Arg25 sits in a loop of our target, an HNH domain-containing protein from a marine sediment metagenome. It offers a binder a positive charge, a long flank and a backbone to hydrogen-bond with. We followed an antibody Fv through mutations at this site. Every structure and binding change here was computed, not measured.

The target: MKIKIDPLDKLVAKYIKLRDKWCQRCSGTSGLQTAHFHSRRKRSVRYDEDNLCLLCFGCHSYLDGNPLEKVEFFKQRLGDRFDFLVARANRPAKPDKSAIALYLKERIKEME

The starting antibody: VH: DVQLQESGPGLVKPSQSLSLTCTVTGYSITDILYANWIRQFPGNKLEWMGYIYYNGNTVYNPSLKSRISITRDTSKNQFFLQLNSVTTEDTATYYCAILSGGEFYWGQGTLVTVSA VL: DIVLTQSPTIMSVSPGEKVTLTCSASSSVDSSGFYWYQQKPGSSPKVWIYSASNLASGVPARFSGSGSGTSYSLTISSMEAEDAASYFCLQRTVSSWTFGGGTKLELK

Backbone model:
């Protein structure tokens, strides 16, 4: 099944780029991508700011190819919030896209 | 211009605690992705001691984890090392170092001697 | 933990000669987390090469880095007097950073 990138995916990616500034693993500034811990198929966390961070292409590809290190990276990054993210991902819930969009637009405006 | 400066006592007695401060100028500590302490022993061996991450979480070298604490004070633009229960084997030059925005900055280092 | 081994401990090289420094890892290392540092006596270490192959700012073009997995190299195409220094490799993961023992590069 193919997951299409929607306008809310683009909005959260813009927020994450502003929040994180550079690669959260190596601090590099080139080739930056929005990386997901849980895939977009996990709808309850698809737009969740704890589920995403900014990574360069090299770090993103490396962590996707090394699942245990990816878990360790997100555990270190999120601390206590890691287990809460996993719990949210395991509870089927439809995201309130309108509320999320308003939240993200306001957060972006504060950072711009 | 970014500068890091280590400060603290150069002489510490065995079984006491070693405390160092890294003062950062020209760069906001709240923008630092990794703020590290690294030491260099006599004979030039380098050992990473640990870092404090952007969000305040710490990661320590497992060999030191029972004795080490890294903290920061964002209002003073400083981060700190505490190493407890030192022995003469902890004699080294101690560096603070930051990695952020694709750039690496090191302090000049401060020699700490552990001696009775 | 990963052990980084640099041999020889001291290498003497004549001006103009090609230099290759090696760093061997006990298990596979992510090249994006692999670094080379230069250190001169009385100074702090400086990042020389990052992500295995990228020169840090201000590093002369005669330097290059290569490698992957368990084997990494730093090359100087033509040795100059200012290149005499100690060179350390570093690998990093989320949970630990490990330095090699260093190679002191001397001008013959």
């Amino acid at each position: 099944m193919k997951i299409k990138i929607d306008p809310l995916d683009k909005l959260v990616a813009k927020y994450i780029k502003l929040r994180d500034k550079w690669c959260q693993r190596c601090s590099g500034t080139s080739g930056l991508q929005t990386a997901h811990f849980h895939s977009r198929r996990k709808r309850s966390v698809r737009y969740d700011e704890d589920n995403l961070c900014l990574l360069c292409f090299g770090c993103h590809s490396y962590l996707d190819g090394n699942p245990l290190e990816k878990v360790e990276f997100f555990k270190q990054r999120l601390g206590d919030r890691f287990d809460f993210l996993v719990a949210r991902a395991n509870r089927p819930a439809k995201p309130d896209k309108s509320a999320i969009a308003l939240y993200l637009k306001e957060r972006i405006k504060e950072m711009e | 211009d970014v500068q890091l400066q280590e400060s603290g006592p150069g002489l510490v007695k065995p079984s006491q605690s070693l405390s160092l401060t890294c003062t950062v100028t020209g760069y906001s500590i709240t923008d630092i992705l990794y703020a590290n302490w690294i030491r260099q022993f006599p004979g030039n061996k380098l050992e990473w001691m640990g870092y404090i991450y952007y969000n305040g979480n710490t990661v320590y070298n497992p060999s030191l984890k029972s004795r080490i604490s890294i903290t920061r004070d964002t209002s003073k633009n400083q981060f700190f090392l505490q190493l407890n229960s030192v022995t003469t084997e902890d004699t080294a030059t101690y560096y603070c170092a930051i990695l952020s925005g694709g750039e690496f900055y090191w302090g000049q280092g401060t020699l700490v001697t552990v001696s009775a | 933990d990963i052990v980084l081994t640099q041999s020889p401990t001291i290498m003497s090289v004549s001006p103009g000669e090609k230099v290759t420094l090696t760093c061997s890892a006990s298990s596979s290392v992510d090249s994006s987390g692999f670094y080379w540092y230069q250190q001169k006596p009385g100074s702090s270490p400086k990042v020389w090469i990052y992500s295995a192959s990228n020169l840090a700012s201000g590093v002369p073009a005669r330097f290059s880095g290569s490698g992957s997995g368990t084997s990494y190299s730093l090359t100087i195409s033509s040795m100059e007097a200012e290149d005499a220094a100690s060179y350390f490799c570093l690998q990093r993961t989320v949970s630990s950073w490990t330095f090699g023992g260093g190679t002191k590069l001397e001008l013959k």

H: and L: mark heavy- and light-chain residues, target residues have no prefix, and numbering is sequential along each chain.

## Step 1: H:Leu33 and L:Ser95

We began with H:Leu33Ser and L:Ser95Arg. The leucine lay against Gln24 and Ser27, while the serine grazed Glu72. With both in place, predicted binding fell sharply, and both were dropped. The complex could not be modelled reliably; lost hydrophobic cover or a crowding arginine might be responsible.

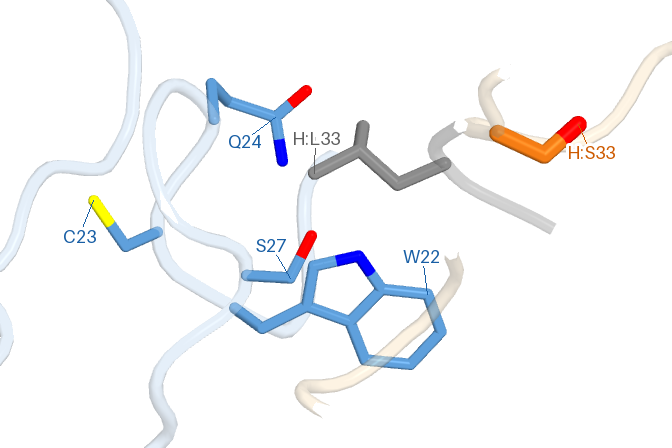
H:Leu33Ser near Gln24 and Ser27, with the old side chain gray, the new one orange and target residues blue. The close-ups each come from a single predicted structure, whose polar contacts are dashed; some don't hold up in repeat predictions, and the text doesn't count them.

## Step 2: H:Gly101 and L:Asp30

Next came H:Gly101Arg and L:Asp30Ser. The glycine skimmed Trp22, Ser27 and Thr29; the aspartate salt-bridged Arg25 and leaned on Tyr62. This variant looked like a better predicted binder and became the running best. H:Arg101 hydrogen-bonded to Ser27 through its backbone, perhaps offsetting the lost salt bridge, and L:Ser30 kept Tyr62.

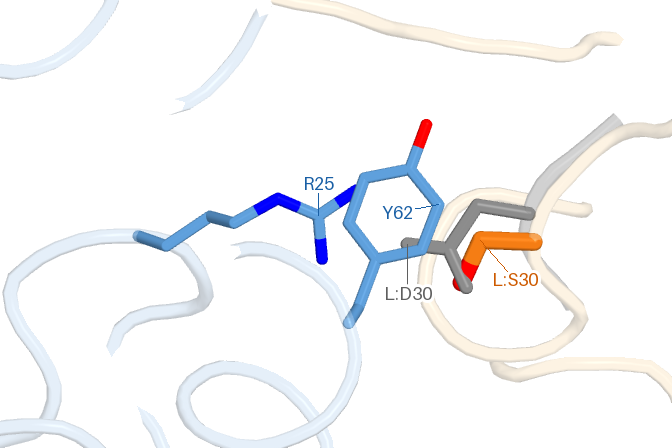
L:Asp30Ser beside Arg25 and Tyr62.

## Step 3: H:Val59 and L:Gly33

H:Val59Asn and L:Gly33Val replaced residues that only brushed Gln76 and Arg25, respectively. The computed verdict was unfavorable, so neither stayed. Both newcomers settled against those partners, but H:Leu33 and H:Tyr34 stopped nestling against Arg25, possibly a poor trade.

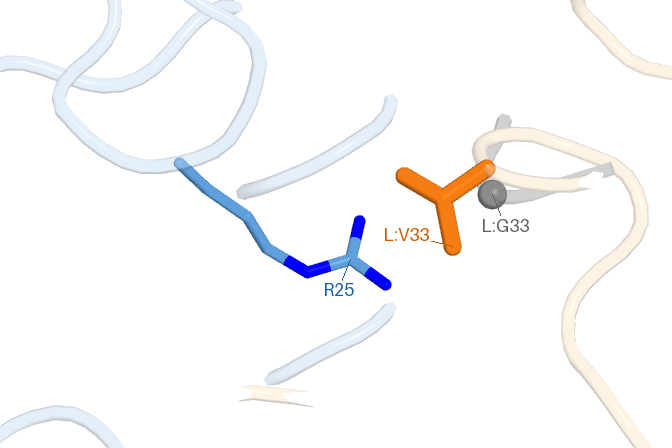
L:Gly33Val beside Arg25.

## Step 4: H:Leu99 and L:Ser30

H:Leu99Tyr and L:Ser30Gly altered residues resting on Cys26 and Tyr62, respectively. Modelled binding dropped steeply, and the running best stood. The tyrosine hydrogen-bonded to the Cys26 backbone, but H:Gly102 lost a bond to Ser27 and L:Gly30 hardly reached Tyr62. The large ring may have disturbed the loop's fit.

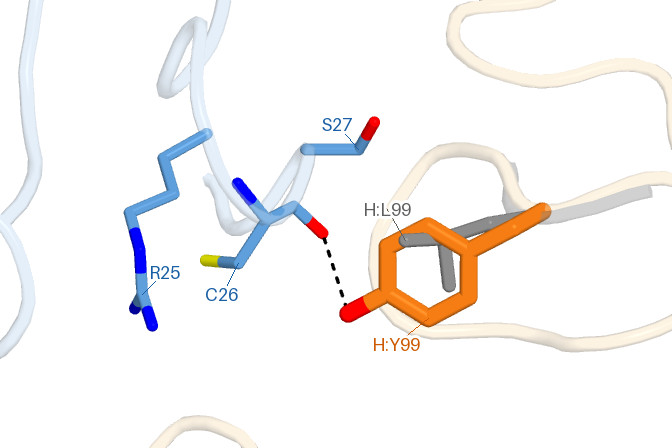
H:Leu99Tyr near Arg25, Cys26 and Ser27.

## Step 5: H:Leu99 and L:Gly33

Here H:Leu99Ile accompanied L:Gly33Val. The leucine rested on Cys26, and the glycine grazed Arg25. The model rated this a better binder, and we carried it forward. The isoleucine made only light contact, while the valine covered Arg25 and Cys26, and L:Ser30 hydrogen-bonded to Arg25. Given step 3, the valine's value apparently depended on its companion.

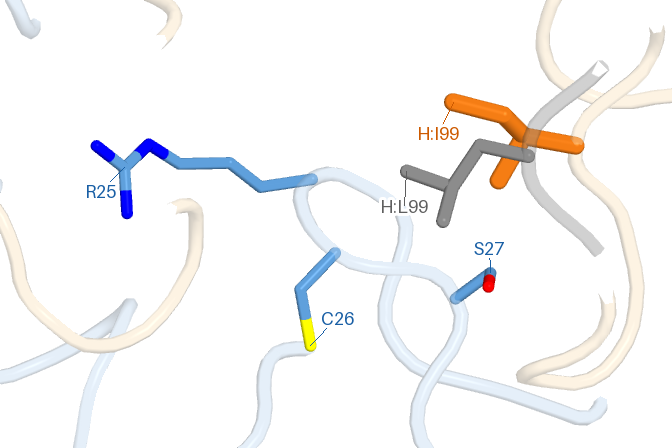
H:Leu99Ile near Arg25, Cys26 and Ser27.

## Step 6: H:Asp31 and H:Gly102

Then came H:Asp31Asn and H:Gly102Ser. The aspartate brushed Trp22, and the glycine's backbone hydrogen-bonded to Ser27. The prediction was strongly unfavorable, and both were discarded. No trustworthy structure emerged, though such a close backbone approach may leave little room for a side chain.

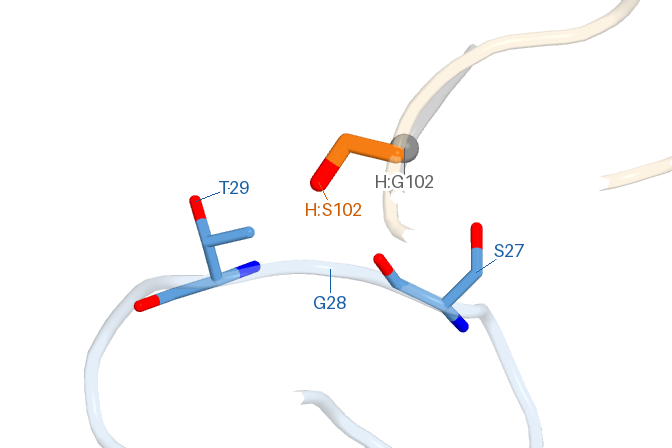
H:Gly102Ser, overlaid on the earlier design's pose, near Ser27, Gly28 and Thr29.

## Step 7: L:Ser30 and L:Ser31

We tried L:Ser30Asp with L:Ser31Thr. L:Ser30 hydrogen-bonded to Arg25 and touched Tyr62; L:Ser31 had no lasting contact. Predicted binding rose, giving a new running best. The aspartate restored the salt bridge and kept Tyr62, while the threonine stayed clear of the target, so charge pairing is the likelier explanation.

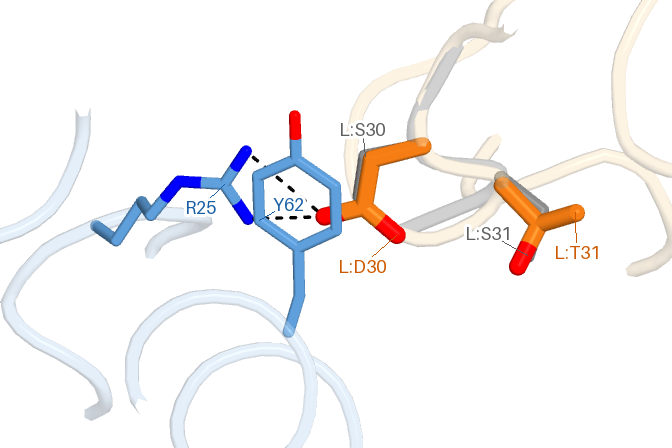
L:Ser30Asp and L:Ser31Thr near Arg25 and Tyr62.

## Step 8: H:Tyr53 and L:Ser96

H:Tyr53Gln came with L:Ser96Pro. The tyrosine lay along Gln76 and Arg77, hydrogen-bonding to Arg77 and the Gln24 backbone; the serine had no steady partner. The variant looked neither better nor worse in the model and was not kept. The glutamine contributed little contact and the proline nothing steady, but H:Tyr34 picked up the Gln24 backbone, perhaps compensating.

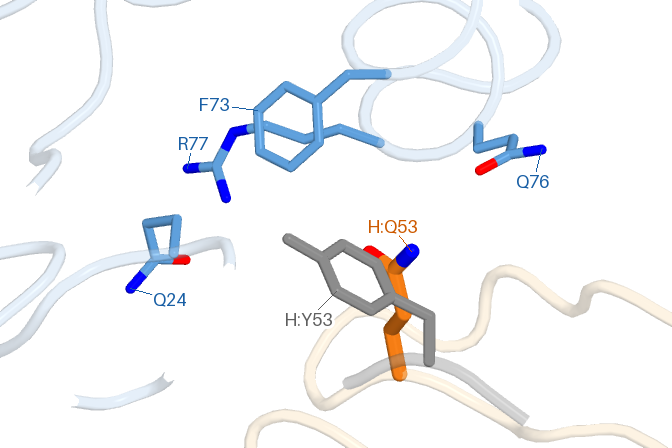
H:Tyr53Gln among Gln24, Phe73, Gln76 and Arg77.

## Step 9: L:Asp30 and L:Ser32

Next were L:Asp30Gly and L:Ser32Tyr. The aspartate held Arg25 and Tyr62; the serine skimmed Arg25, Cys26, Gly58 and Cys59. The computed call was unfavorable, and the running best remained. The tyrosine spread across Arg25, Gly58, Cys59 and Tyr62, bonding to the Cys59 backbone, but apparently could not make up for the aspartate's lost contacts.

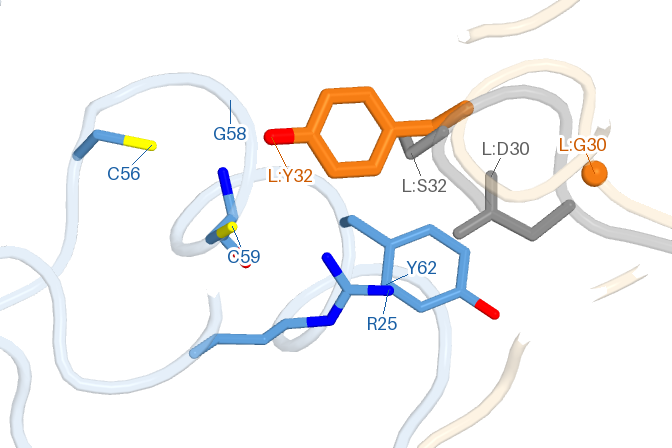
L:Ser32Tyr and L:Asp30Gly near Arg25, Cys59 and Tyr62, with the old binder overlaid on the new pose.

## Step 10: H:Tyr34 and H:Arg101

H:Tyr34Arg was paired with H:Arg101Glu. The tyrosine flanked Arg25 and hydrogen-bonded to its backbone; the arginine rested on Trp22. Expected binding plunged, and neither was kept. The model found no dependable arrangement, but a positive charge beside Arg25 is one plausible cause.

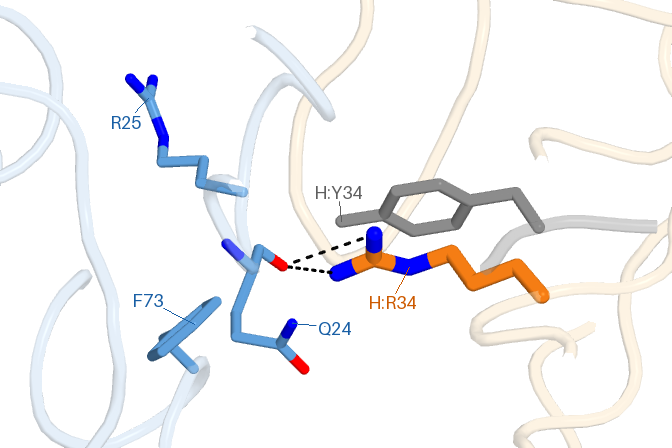
H:Tyr34Arg near Gln24, Arg25 and Phe73.

## Step 11: H:Tyr54 and H:Asn55

We moved to H:Tyr54Asp and H:Asn55Ser. The tyrosine lay against Arg77 and hydrogen-bonded to it, while the asparagine bonded to its backbone. This looked like a better binder in the model and became the running best. The serine preserved the backbone bond, and the aspartate merely brushed Gln24. These contacts do not explain the gain, though negative charge may suit this basic neighborhood.

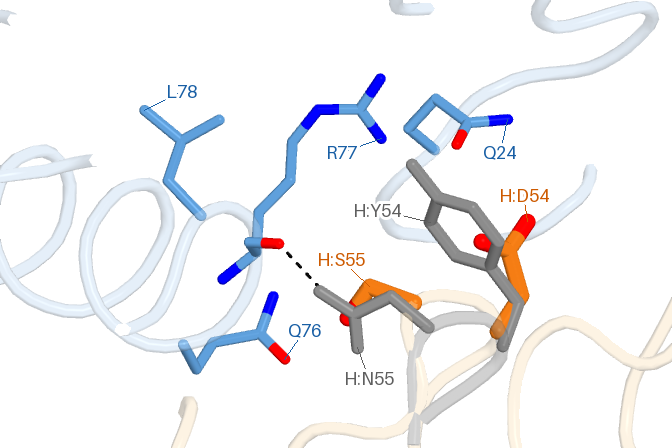
H:Asn55Ser and H:Tyr54Asp near Gln24, Gln76 and Arg77.

## Step 12: H:Gly102 and L:Ser32

H:Gly102His and L:Ser32Tyr followed. The glycine gripped Ser27 by backbone bonds, and the serine lightly touched Arg25, Cys26, Gly58 and Cys59. The predicted effect was strongly unfavorable, so both were dropped. The histidine reached Cys26, Ser27 and Gly28, and the tyrosine met Gly58, but the backbone-to-backbone bond with Ser27 vanished. As in step 6, a side chain here may have been too much.

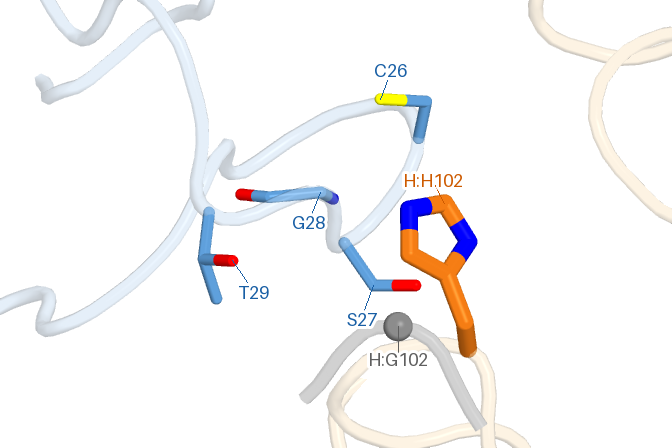
H:Gly102His beside Cys26, Ser27 and Gly28.

## Step 13: H:Arg101 and L:Asp30

H:Arg101Ser and L:Asp30Ser changed the residue on Trp22 and the one holding Arg25 and Tyr62. With these in place, computed binding fell, and the running best stood. The serines retained Trp22 and Tyr62, but the salt bridge went, as did bonds from H:Ser55 and H:Asn57 to the Arg77 backbone. Unlike in step 2, little seemed to offset the lost charge pair.

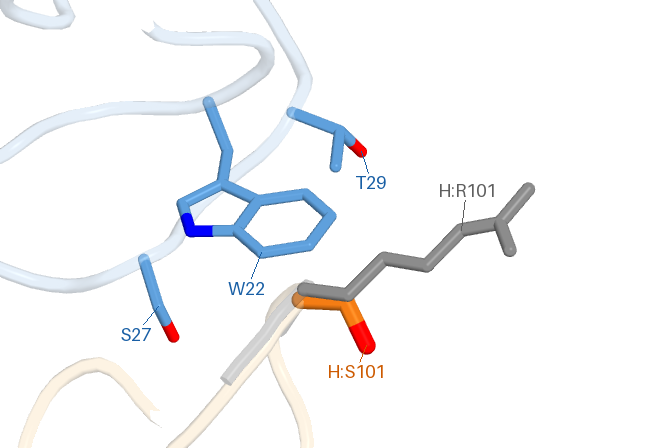
H:Arg101Ser near Trp22, Ser27 and Thr29.

## Step 14: H:Tyr53 and L:Tyr35

Then came H:Tyr53Phe and L:Tyr35Ala. The former tyrosine engaged Gln24, Gln76 and Arg77; the latter grazed Cys26. The variant was predicted to be a far worse binder and was set aside. Phenylalanine still lay along Gln76 and Arg77 but lost the hydrogen bonds, and L:Arg92 released the Arg25 backbone. Step 8 tolerated losing that hydroxyl, so missing compensation or the alanine, now out of contact, may have mattered.

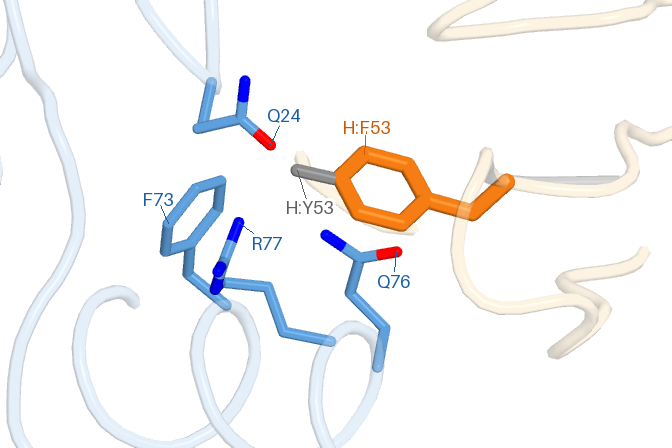
H:Tyr53Phe among Gln24, Phe73, Gln76 and Arg77.

## Step 15: L:Val33 and L:Thr93

L:Val33Phe and L:Thr93Tyr enlarged a valine covering Arg25 and Cys26 and a threonine touching Glu69. The model's call was strongly unfavorable, and neither stayed. The phenylalanine left Arg25 for Gly58 and Cys59, and the tyrosine met Tyr62 and Arg25. The heavy chain lost its Lys21 salt bridge and Arg77 backbone bonds, suggesting that the bulk shifted the antibody.

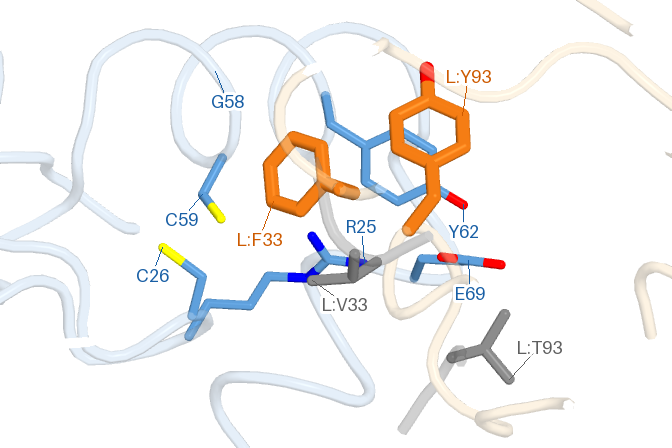
L:Val33Phe and L:Thr93Tyr near Arg25, Cys26, Tyr62 and Glu69.

## Step 16: H:Ser100 and H:Arg101

H:Ser100Thr and H:Arg101Lys replaced a serine skimming Trp22 and Ser27 and an arginine resting on Trp22. Predicted binding stayed level, so the running best was retained. The contacts were unchanged, as one might expect from similar side chains.

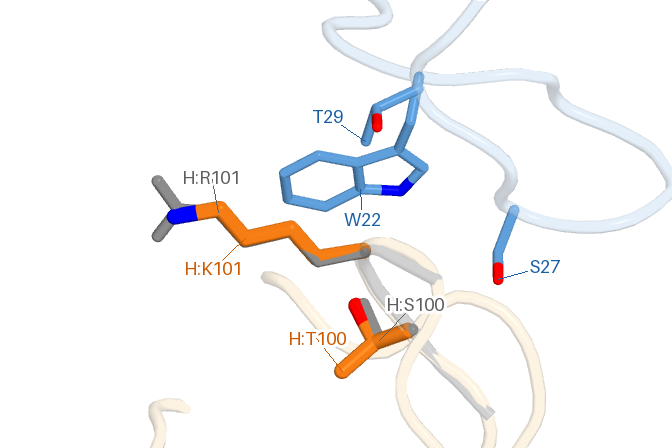
H:Arg101Lys and H:Ser100Thr near Trp22, Ser27 and Thr29.

## What the target wants

The best design came from step 11 and was predicted to bind far better than the start, with a confidently modelled interface. It carried H:Tyr54Asp, H:Asn55Ser, H:Leu99Ile, H:Gly101Arg, L:Ser31Thr and L:Gly33Val.

Its sequence: VH: DVQLQESGPGLVKPSQSLSLTCTVTGYSITDILYANWIRQFPGNKLEWMGYIYDSGNTVYNPSLKSRISITRDTSKNQFFLQLNSVTTEDTATYYCAIISRGEFYWGQGTLVTVSA VL: DIVLTQSPTIMSVSPGEKVTLTCSASSSVDTSVFYWYQQKPGSSPKVWIYSASNLASGVPARFSGSGSGTSYSLTISSMEAEDAASYFCLQRTVSSWTFGGGTKLELK

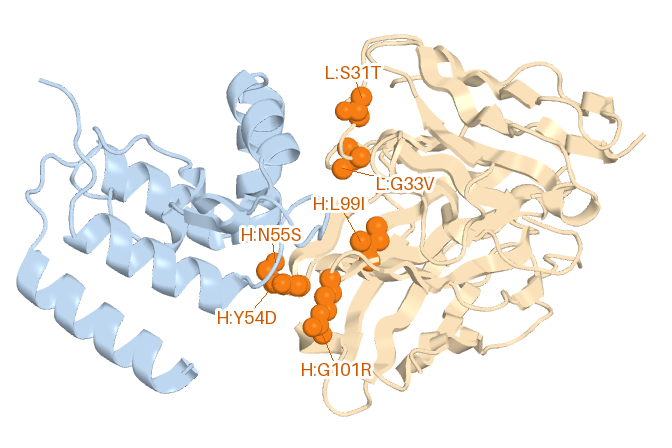
The final complex, with the target pale blue, the binder pale orange and side chains that differ from the start as orange spheres.

Mutations came in pairs, so individual credit remains an inference. The predictions favor surrounding Arg25: an acid at L:30 for its charge, tyrosine at H:34 and valine at L:33 for its flank, and hydrogen bonds to its backbone from H:Tyr34 and L:Arg92. They favor glycine at H:102 against Ser27, a long basic side chain at H:101 on Trp22, and aliphatic residues at H:33 and H:99.

Around Gln76 and Arg77, they favor hydrogen-bonding side chains such as H:Tyr53, H:Ser55 and H:Asn57. H:Asp31 pairs with Lys21, and L:Val94 covers Glu72, Phe73 and Gln76.

The predictions argue against glycine at L:30, side chains at H:102, and new aromatic bulk at H:99, L:32, L:33 or L:93, where added contacts repeatedly came at the expense of existing polar bonds.